Student: The target is a TusA family sulfurtransferase from Succinivibrionaceae: MNKDIDTVGLRCPEPLMVVRREMRNLSNGDTLTVKADDPSTDRDFELLCIHMGYKMLKKDLKGPVLSFVMQK

The starting antibody Fv, numbered sequentially along each chain, is: VH: EVQLVQSGAEVKKPGSSVKVSCKASGGTSSSSGVSWVRQAPGQGLEWMGVIDRVTGLPNYAQKFQGRVTITADESTSTAYMELSSLRSEDTAVYYCARGKGSGSALLYWGQGTLVTVSS VL: NFMLTQPHSVSESPGKTVTISCTRSSGSIENYDVQWYQQRPGSAPTTVIYEDNKRPSGVPDRFSGSIDSSSNSASLTISGLKTEDEADYYCQSLDLSTLIQVFGGGTKLTVL

Folding the sequences together gives this model.
């Protein structure tokens, strides 16, 4: 299962809080596709994955809107 | 089962640096993060920082920012924690720890390395 | 930036049940996973609860974890207490504002 969420316009730490909350509602193996425009999210989402044991499956850092696919 | 083996105890003088190693062996590890946690005598656990072995991205607790450097050498399956400008308050047992893939728990802990800072 | 506050010590008799609290000073505790570690004297810590209420393989089911959103606290409950449970217990959670792990101050459990 995959869920798309949009954090454009949010700034640290709000994108992390949204992702963490959404991941809590997912099953192991589910994916979350996240859009963001806070430049800190590249580093922040990588660190979140380390701490929470998520897997970063895909990143698209080209353009003003960043996109991430993370797996629980 | 992953085993974490740390370097031996050290006695250091104030103002010097220490570098503790943490070698992983056995089992298949699924977690890329290696955390370092210390415990002063009679005190609680204090998280120092983490290194992502794959990307090389570290993150440190504010208290240690500027004094701690955490690194990893994937070719030897070894992580390192270096603490500089040592003071007597840095006397502690230093642990490395790793998670098991999914979940944030530090399931695998090294045996601990006692670092004593004395004149 | 938050603290996790634990009682300094708790005690209870063998066979009874004890609960150790862990209160988060800011931010809703239900939004963050809470881990619990056991540390016997002279030993490295071991995980007894992760993700609020899950047990690693090998941890007996008499160890349980829970969250109380109204008091903004987590609890470790140990039923059927054994003398081998005498240890220090630490809660831990992630600070999302800094992406660092925060430990509680620890609780010494005495089994009398």

Tutor: All structures and binding changes here are computed predictions, not laboratory measurements.

Student: What do VH Asn59Trp and Ser104Tyr do together?

Tutor: VH Asn59 hydrogen-bonds to target Arg43 and rests against Leu47, while VH Ser104 contacts target Met52. The pair comes out far behind in the prediction. No reliable binding arrangement emerges, perhaps because one or both rings cannot fit.

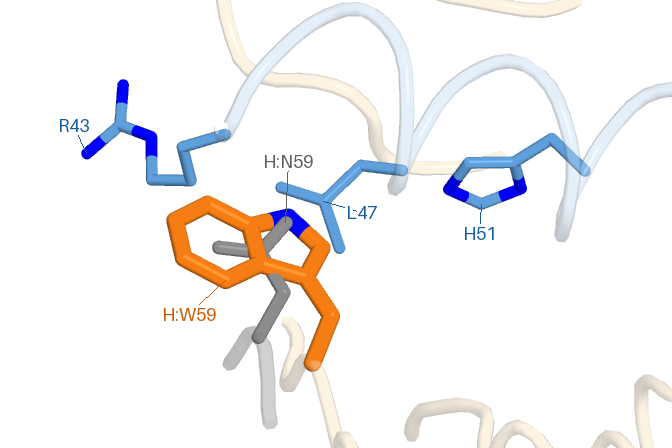
VH Asn59Trp, with the old side chain gray, the new one orange, and target Arg43, Leu47 and His51 blue. These views use one predicted model apiece and draw its polar contacts as dashes; only those that persist from model to model count as bonds in the text.

Student: And VH Ser31Asn, where the serine has no consistent target contact?

Tutor: It is predicted to bind more tightly and becomes the working design. The asparagine hydrogen-bonds to the backbone of target Tyr54, VH Gly33 gains a backbone hydrogen bond with target Ile50, and VH Val50 meets target His51. The longer side chain probably helps anchor CDR-H1.

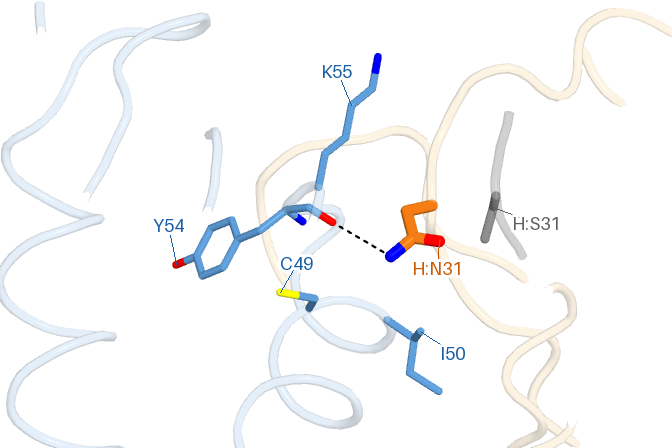
VH Ser31Asn beside target Ile50, Tyr54 and Lys55.

Student: Next door, VH Ser32 grazes target Ile50. What about Ser32Tyr?

Tutor: The modelled interaction gets weaker. Tyrosine finds no lasting partner, and the new VH Gly33 and Val50 contacts disappear, suggesting that the ring unsettles the loop.

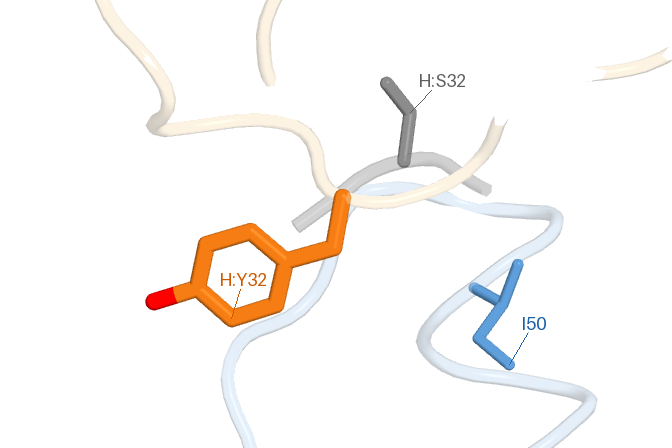
VH Ser32Tyr with target Ile50.

Student: How about VL Glu51Trp with Leu99Phe?

Tutor: VL Glu51 brushes target Arg24. VL Leu99 nestles against target Leu16, Asp44 and Leu47, and its backbone hydrogen-bonds to His51. The predicted effect is strongly negative. The complex is too uncertain to read contacts from, and either mutation could be responsible.

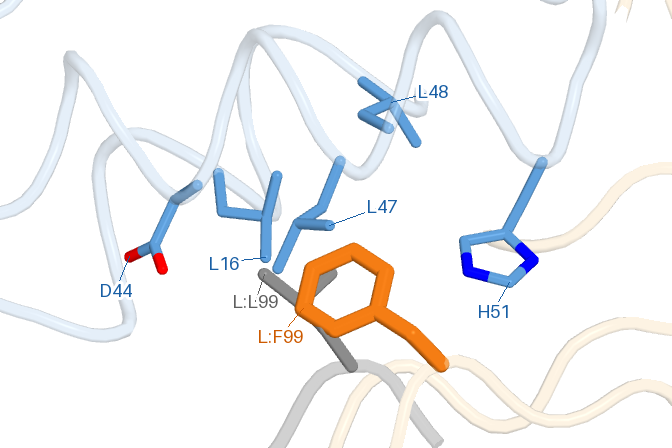
VL Leu99Phe among target Leu16, Asp44, Leu47 and His51.

Student: What happens with VH Ser29Tyr and Gly101Tyr?

Tutor: VH Ser29 has no stable target partner, and VH Gly101 only skims target Met52 and Gly53. This design comes out behind in the prediction. Neither ring adds contact. VH Asn31 gains a hydrogen bond to the target's Ile50 backbone, but the VH Gly33 and Val50 contacts go, which may cost more.

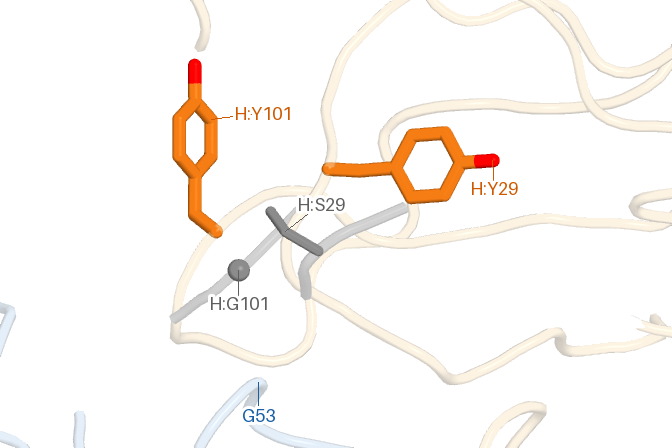
VH Gly101Tyr and Ser29Tyr with target Gly53.

Student: VH Leu57 lies against target Arg43 and Leu47. How does Leu57Ile fare?

Tutor: It is predicted to bind much more weakly. Isoleucine holds neither contact, while CDR-L1 picks up contacts with target Met17, Arg20 and Arg21. Branching nearer the backbone may spoil the fit and shift the Fv.

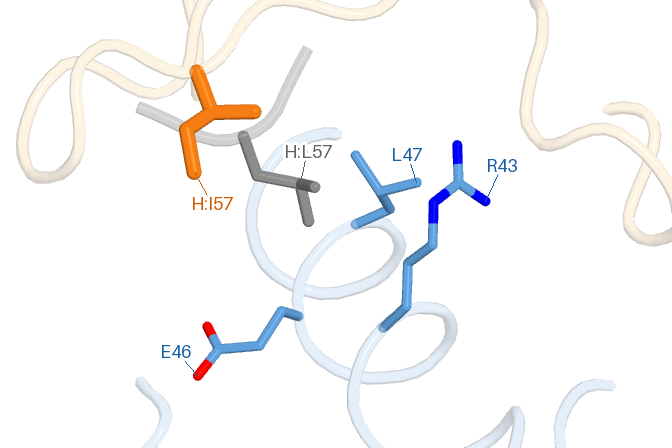
VH Leu57Ile with target Arg43, Glu46 and Leu47.

Student: VH Asp52 touches target Ile50 and sits near Glu46, another negative charge. What does Asp52Met do?

Tutor: The modelled interaction gets far weaker, with no dependable placement on the target. Removing the repulsion is apparently not enough, and this position may need a short or polar side chain.

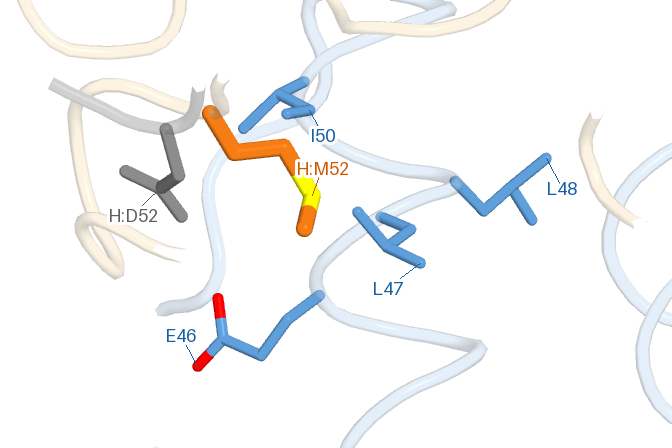
VH Asp52Met overlaid on the earlier design's pose, with target Glu46, Leu47 and Ile50.

Student: And VL Tyr32Ile, where the tyrosine lightly touches target Met17 and Arg20?

Tutor: It comes out ahead in the prediction and joins the working design. Isoleucine only brushes target Arg20 and Arg24, and VH Gly103 loses its backbone hydrogen bond with target Met52, so the contacts don't explain the gain.

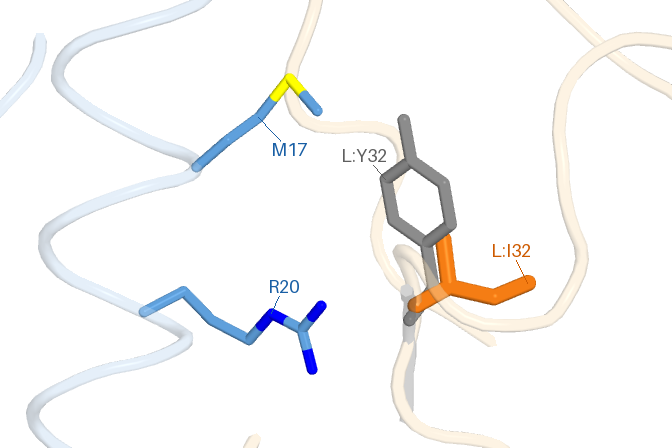
VL Tyr32Ile near target Met17 and Arg20.

Student: What about VH Pro58Ala with Gly103His?

Tutor: At this point VH Pro58 has only marginal contact with target Arg43, as does VH Gly103 with target His51 and Met52. The predicted effect is positive, and both are carried forward. The VH Ala58 backbone hydrogen-bonds to target Arg43, and VH His103 pairs backbone to backbone with target Met52. VH Leu57 and Ser102 gain packing, though CDR-H1 loses some contacts. Both loops may sit better, but this design cannot divide the credit.

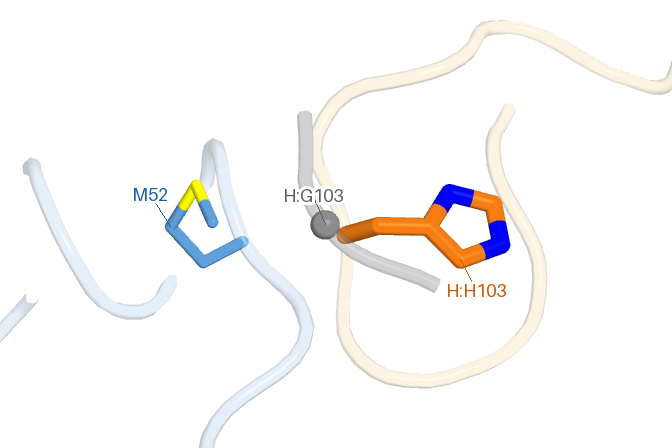
VH Gly103His beside target Met52.

Student: VH Gly33 now just grazes target Ile50. What comes of Gly33Tyr?

Tutor: The design falls far behind in the prediction. The ring does lean on target Ile50, but VH Ala58 loses its bond to target Arg43. The added bulk may displace neighbouring CDR-H2.

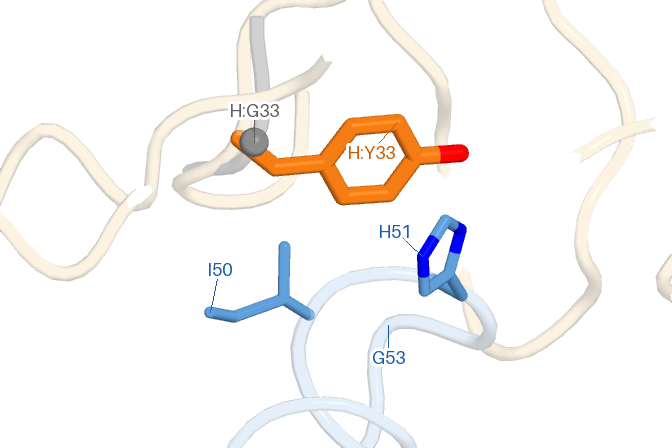
VH Gly33Tyr with target Ile50, His51 and Gly53.

Student: And VH Ser102Thr with His103Gly?

Tutor: VH Ser102 lies against target Tyr54 and Lys72, and VH His103 has its backbone bond with target Met52. The pair is predicted to bind more weakly. Those contacts survive, but VL Glu51 loses its packing and salt bridge with target Arg24, possibly through a shift in how the Fv sits.

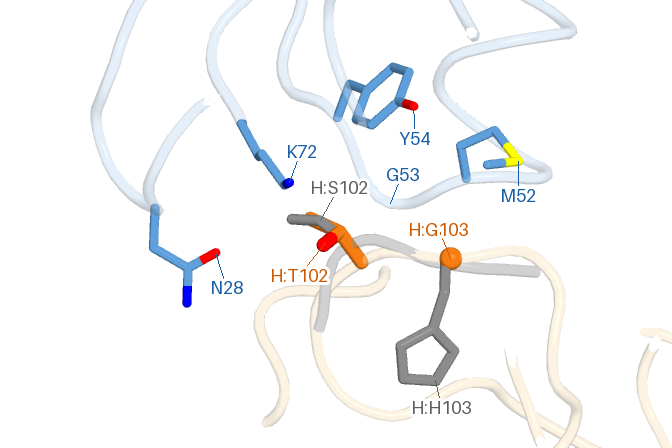
VH Ser102Thr and His103Gly with target Met52, Tyr54 and Lys72.

Student: What does VH Ser102Thr do alone, starting from the same serine contacts?

Tutor: Predicted binding is essentially unchanged, and the working design keeps serine. Threonine retains the packing and adds a hydrogen bond to target Asn28. That points to VH His103Gly as the cause of the previous loss, perhaps because glycine loosens the loop.

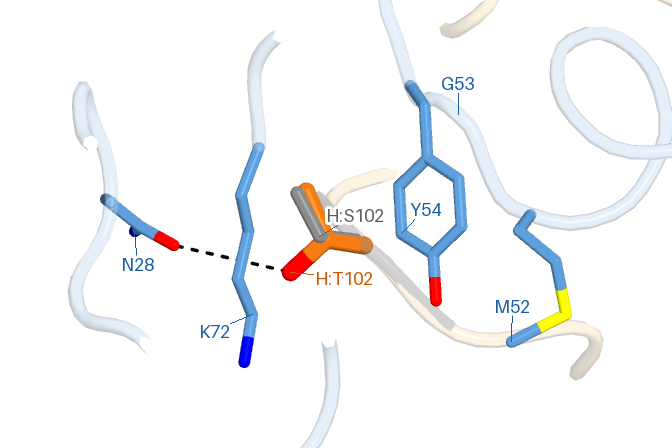
VH Ser102Thr with target Asn28, Tyr54 and Lys72.

Student: VL Asp33 forms salt bridges with target Arg20 and Arg24. How about Asp33Trp?

Tutor: The predicted effect is negative. Tryptophan rests on target Arg24 but forms neither bridge, and VL Asn31 and Glu51 lose contacts too. This positively charged patch seems to prefer an acid to a ring.

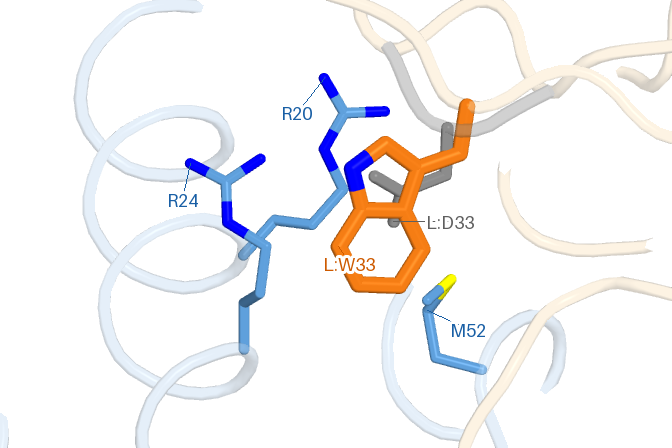
VL Asp33Trp with target Arg20 and Arg24.

Student: What about VH Asp52Tyr, with the aspartate still against target Ile50?

Tutor: It is predicted to bind far more weakly, and no convincing complex forms. Methionine did likewise, so limited room is a plausible explanation.

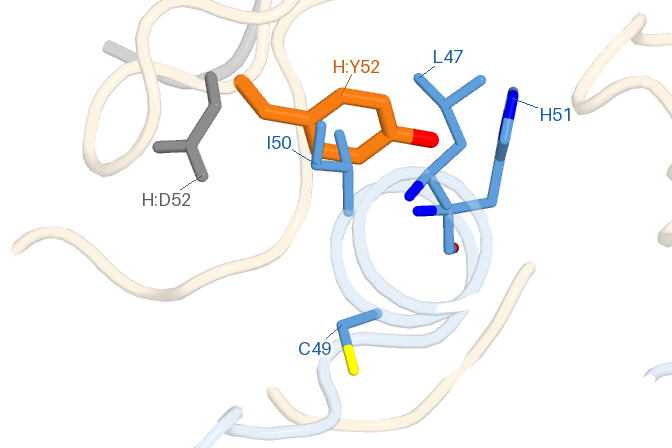
VH Asp52Tyr overlaid on the earlier design's pose, with target Leu47, Ile50 and His51.

Student: And VL Leu99Tyr?

Tutor: The leucine still sits against target Leu16, Asp44 and Leu47, with its backbone bonded to His51. The modelled interaction gets much weaker. Tyrosine keeps all this and adds a hydrogen bond to target Asp44, yet the VH Ala58 bond to target Arg43 and the VL Glu51 bridge to target Arg24 break. A ring may wedge the surfaces apart, which would also fit the design containing VL Leu99Phe.

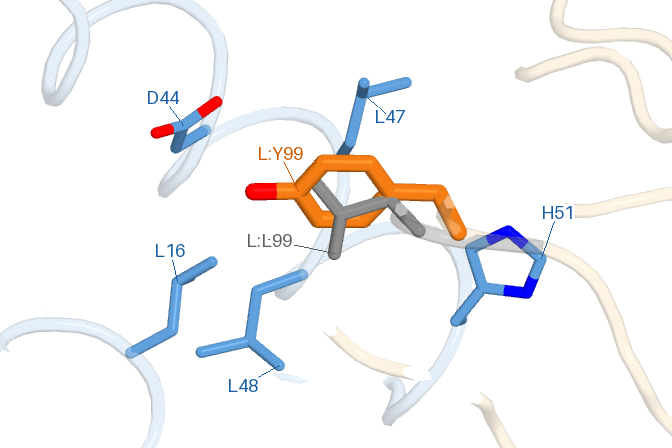
VL Leu99Tyr among target Leu16, Asp44, Leu47 and His51.

Student: How do VL Leu94Trp and Gln101Glu fare together?

Tutor: Both original residues contact target His51, the glutamine with a hydrogen bond, and the leucine also meets target Met52. This design comes out far behind in the prediction. Those contacts persist and tryptophan reaches target Leu48, but VH Leu57 leaves target Ile50 and VL Glu51 loses contacts with target Arg24. Extra bulk, a partly buried charge, or both could be responsible.

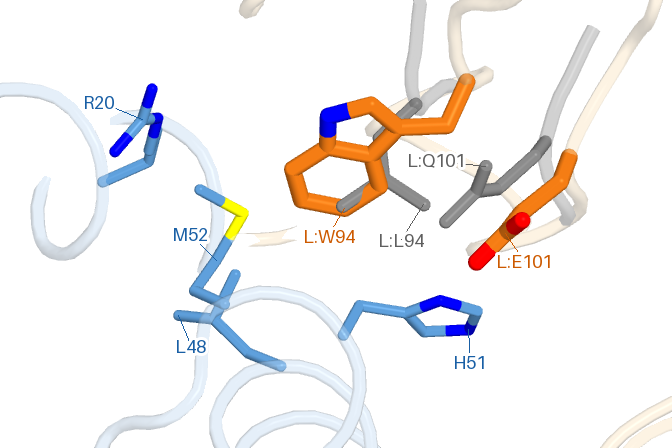
VL Leu94Trp and Gln101Glu with target Leu48, His51 and Met52.

Student: What about VH Gly101Phe, where the glycine skims target Met52 and Gly53?

Tutor: The prediction is about level, so glycine stays. The ring only brushes target Gly53, while contacts elsewhere are both gained and lost. The position appears to tolerate phenylalanine without using it.

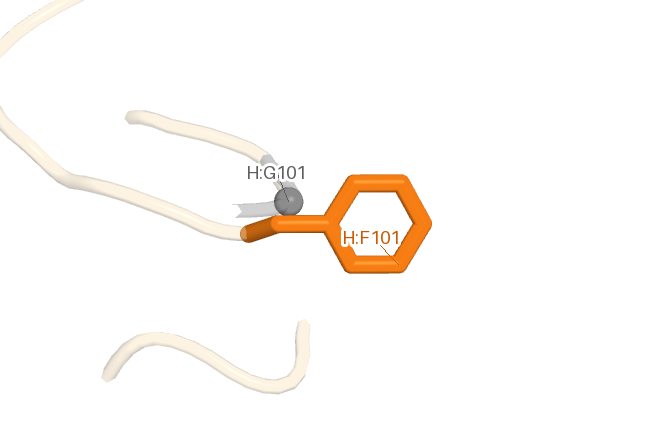
VH Gly101Phe, with the old binder overlaid on the new pose and no target residue close enough to show.

Student: Which design is best overall?

Tutor: The one carrying VH Ser31Asn, Pro58Ala and Gly103His with VL Tyr32Ile, which is predicted to bind much more tightly than the start: VH: EVQLVQSGAEVKKPGSSVKVSCKASGGTSSNSGVSWVRQAPGQGLEWMGVIDRVTGLANYAQKFQGRVTITADESTSTAYMELSSLRSEDTAVYYCARGKGSHSALLYWGQGTLVTVSS VL: NFMLTQPHSVSESPGKTVTISCTRSSGSIENIDVQWYQQRPGSAPTTVIYEDNKRPSGVPDRFSGSIDSSSNSASLTISGLKTEDEADYYCQSLDLSTLIQVFGGGTKLTVL

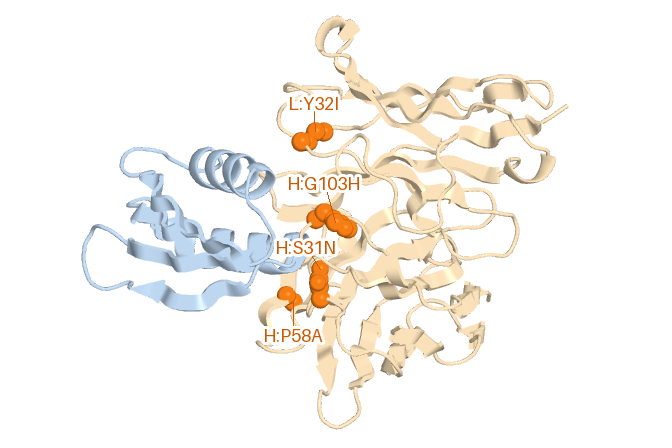
The whole final complex, with the target pale blue, the binder pale orange and the side chains that differ from the start as orange spheres.

Student: So what does this target want from a binder?

Tutor: The predictions favor a close fit along the target helix from Arg43 to Met52. VH Leu57 and VL Leu94 and Leu99 supply aliphatic packing, while the amides of VH Asn59 and VL Gln101 hydrogen-bond to target Arg43 and His51, respectively. Target Arg20 and Arg24 suit acidic partners: VL Asp33 bridges both, and VL Glu51 and Asp52 also pair with the latter.

Around that core, the predictions favor asparagine at VH 31, isoleucine over tyrosine at VL 32, histidine over glycine at VH 103, and serine or threonine at VH 102. VH Ala58 makes a backbone hydrogen bond, though its own contribution is not isolated. They disfavor aromatic rings at VH 32, 33 and 52 and VL 33 and 99, along with methionine at VH 52 and isoleucine at VH 57. An added local contact seems to be worth little when it disturbs the fit elsewhere.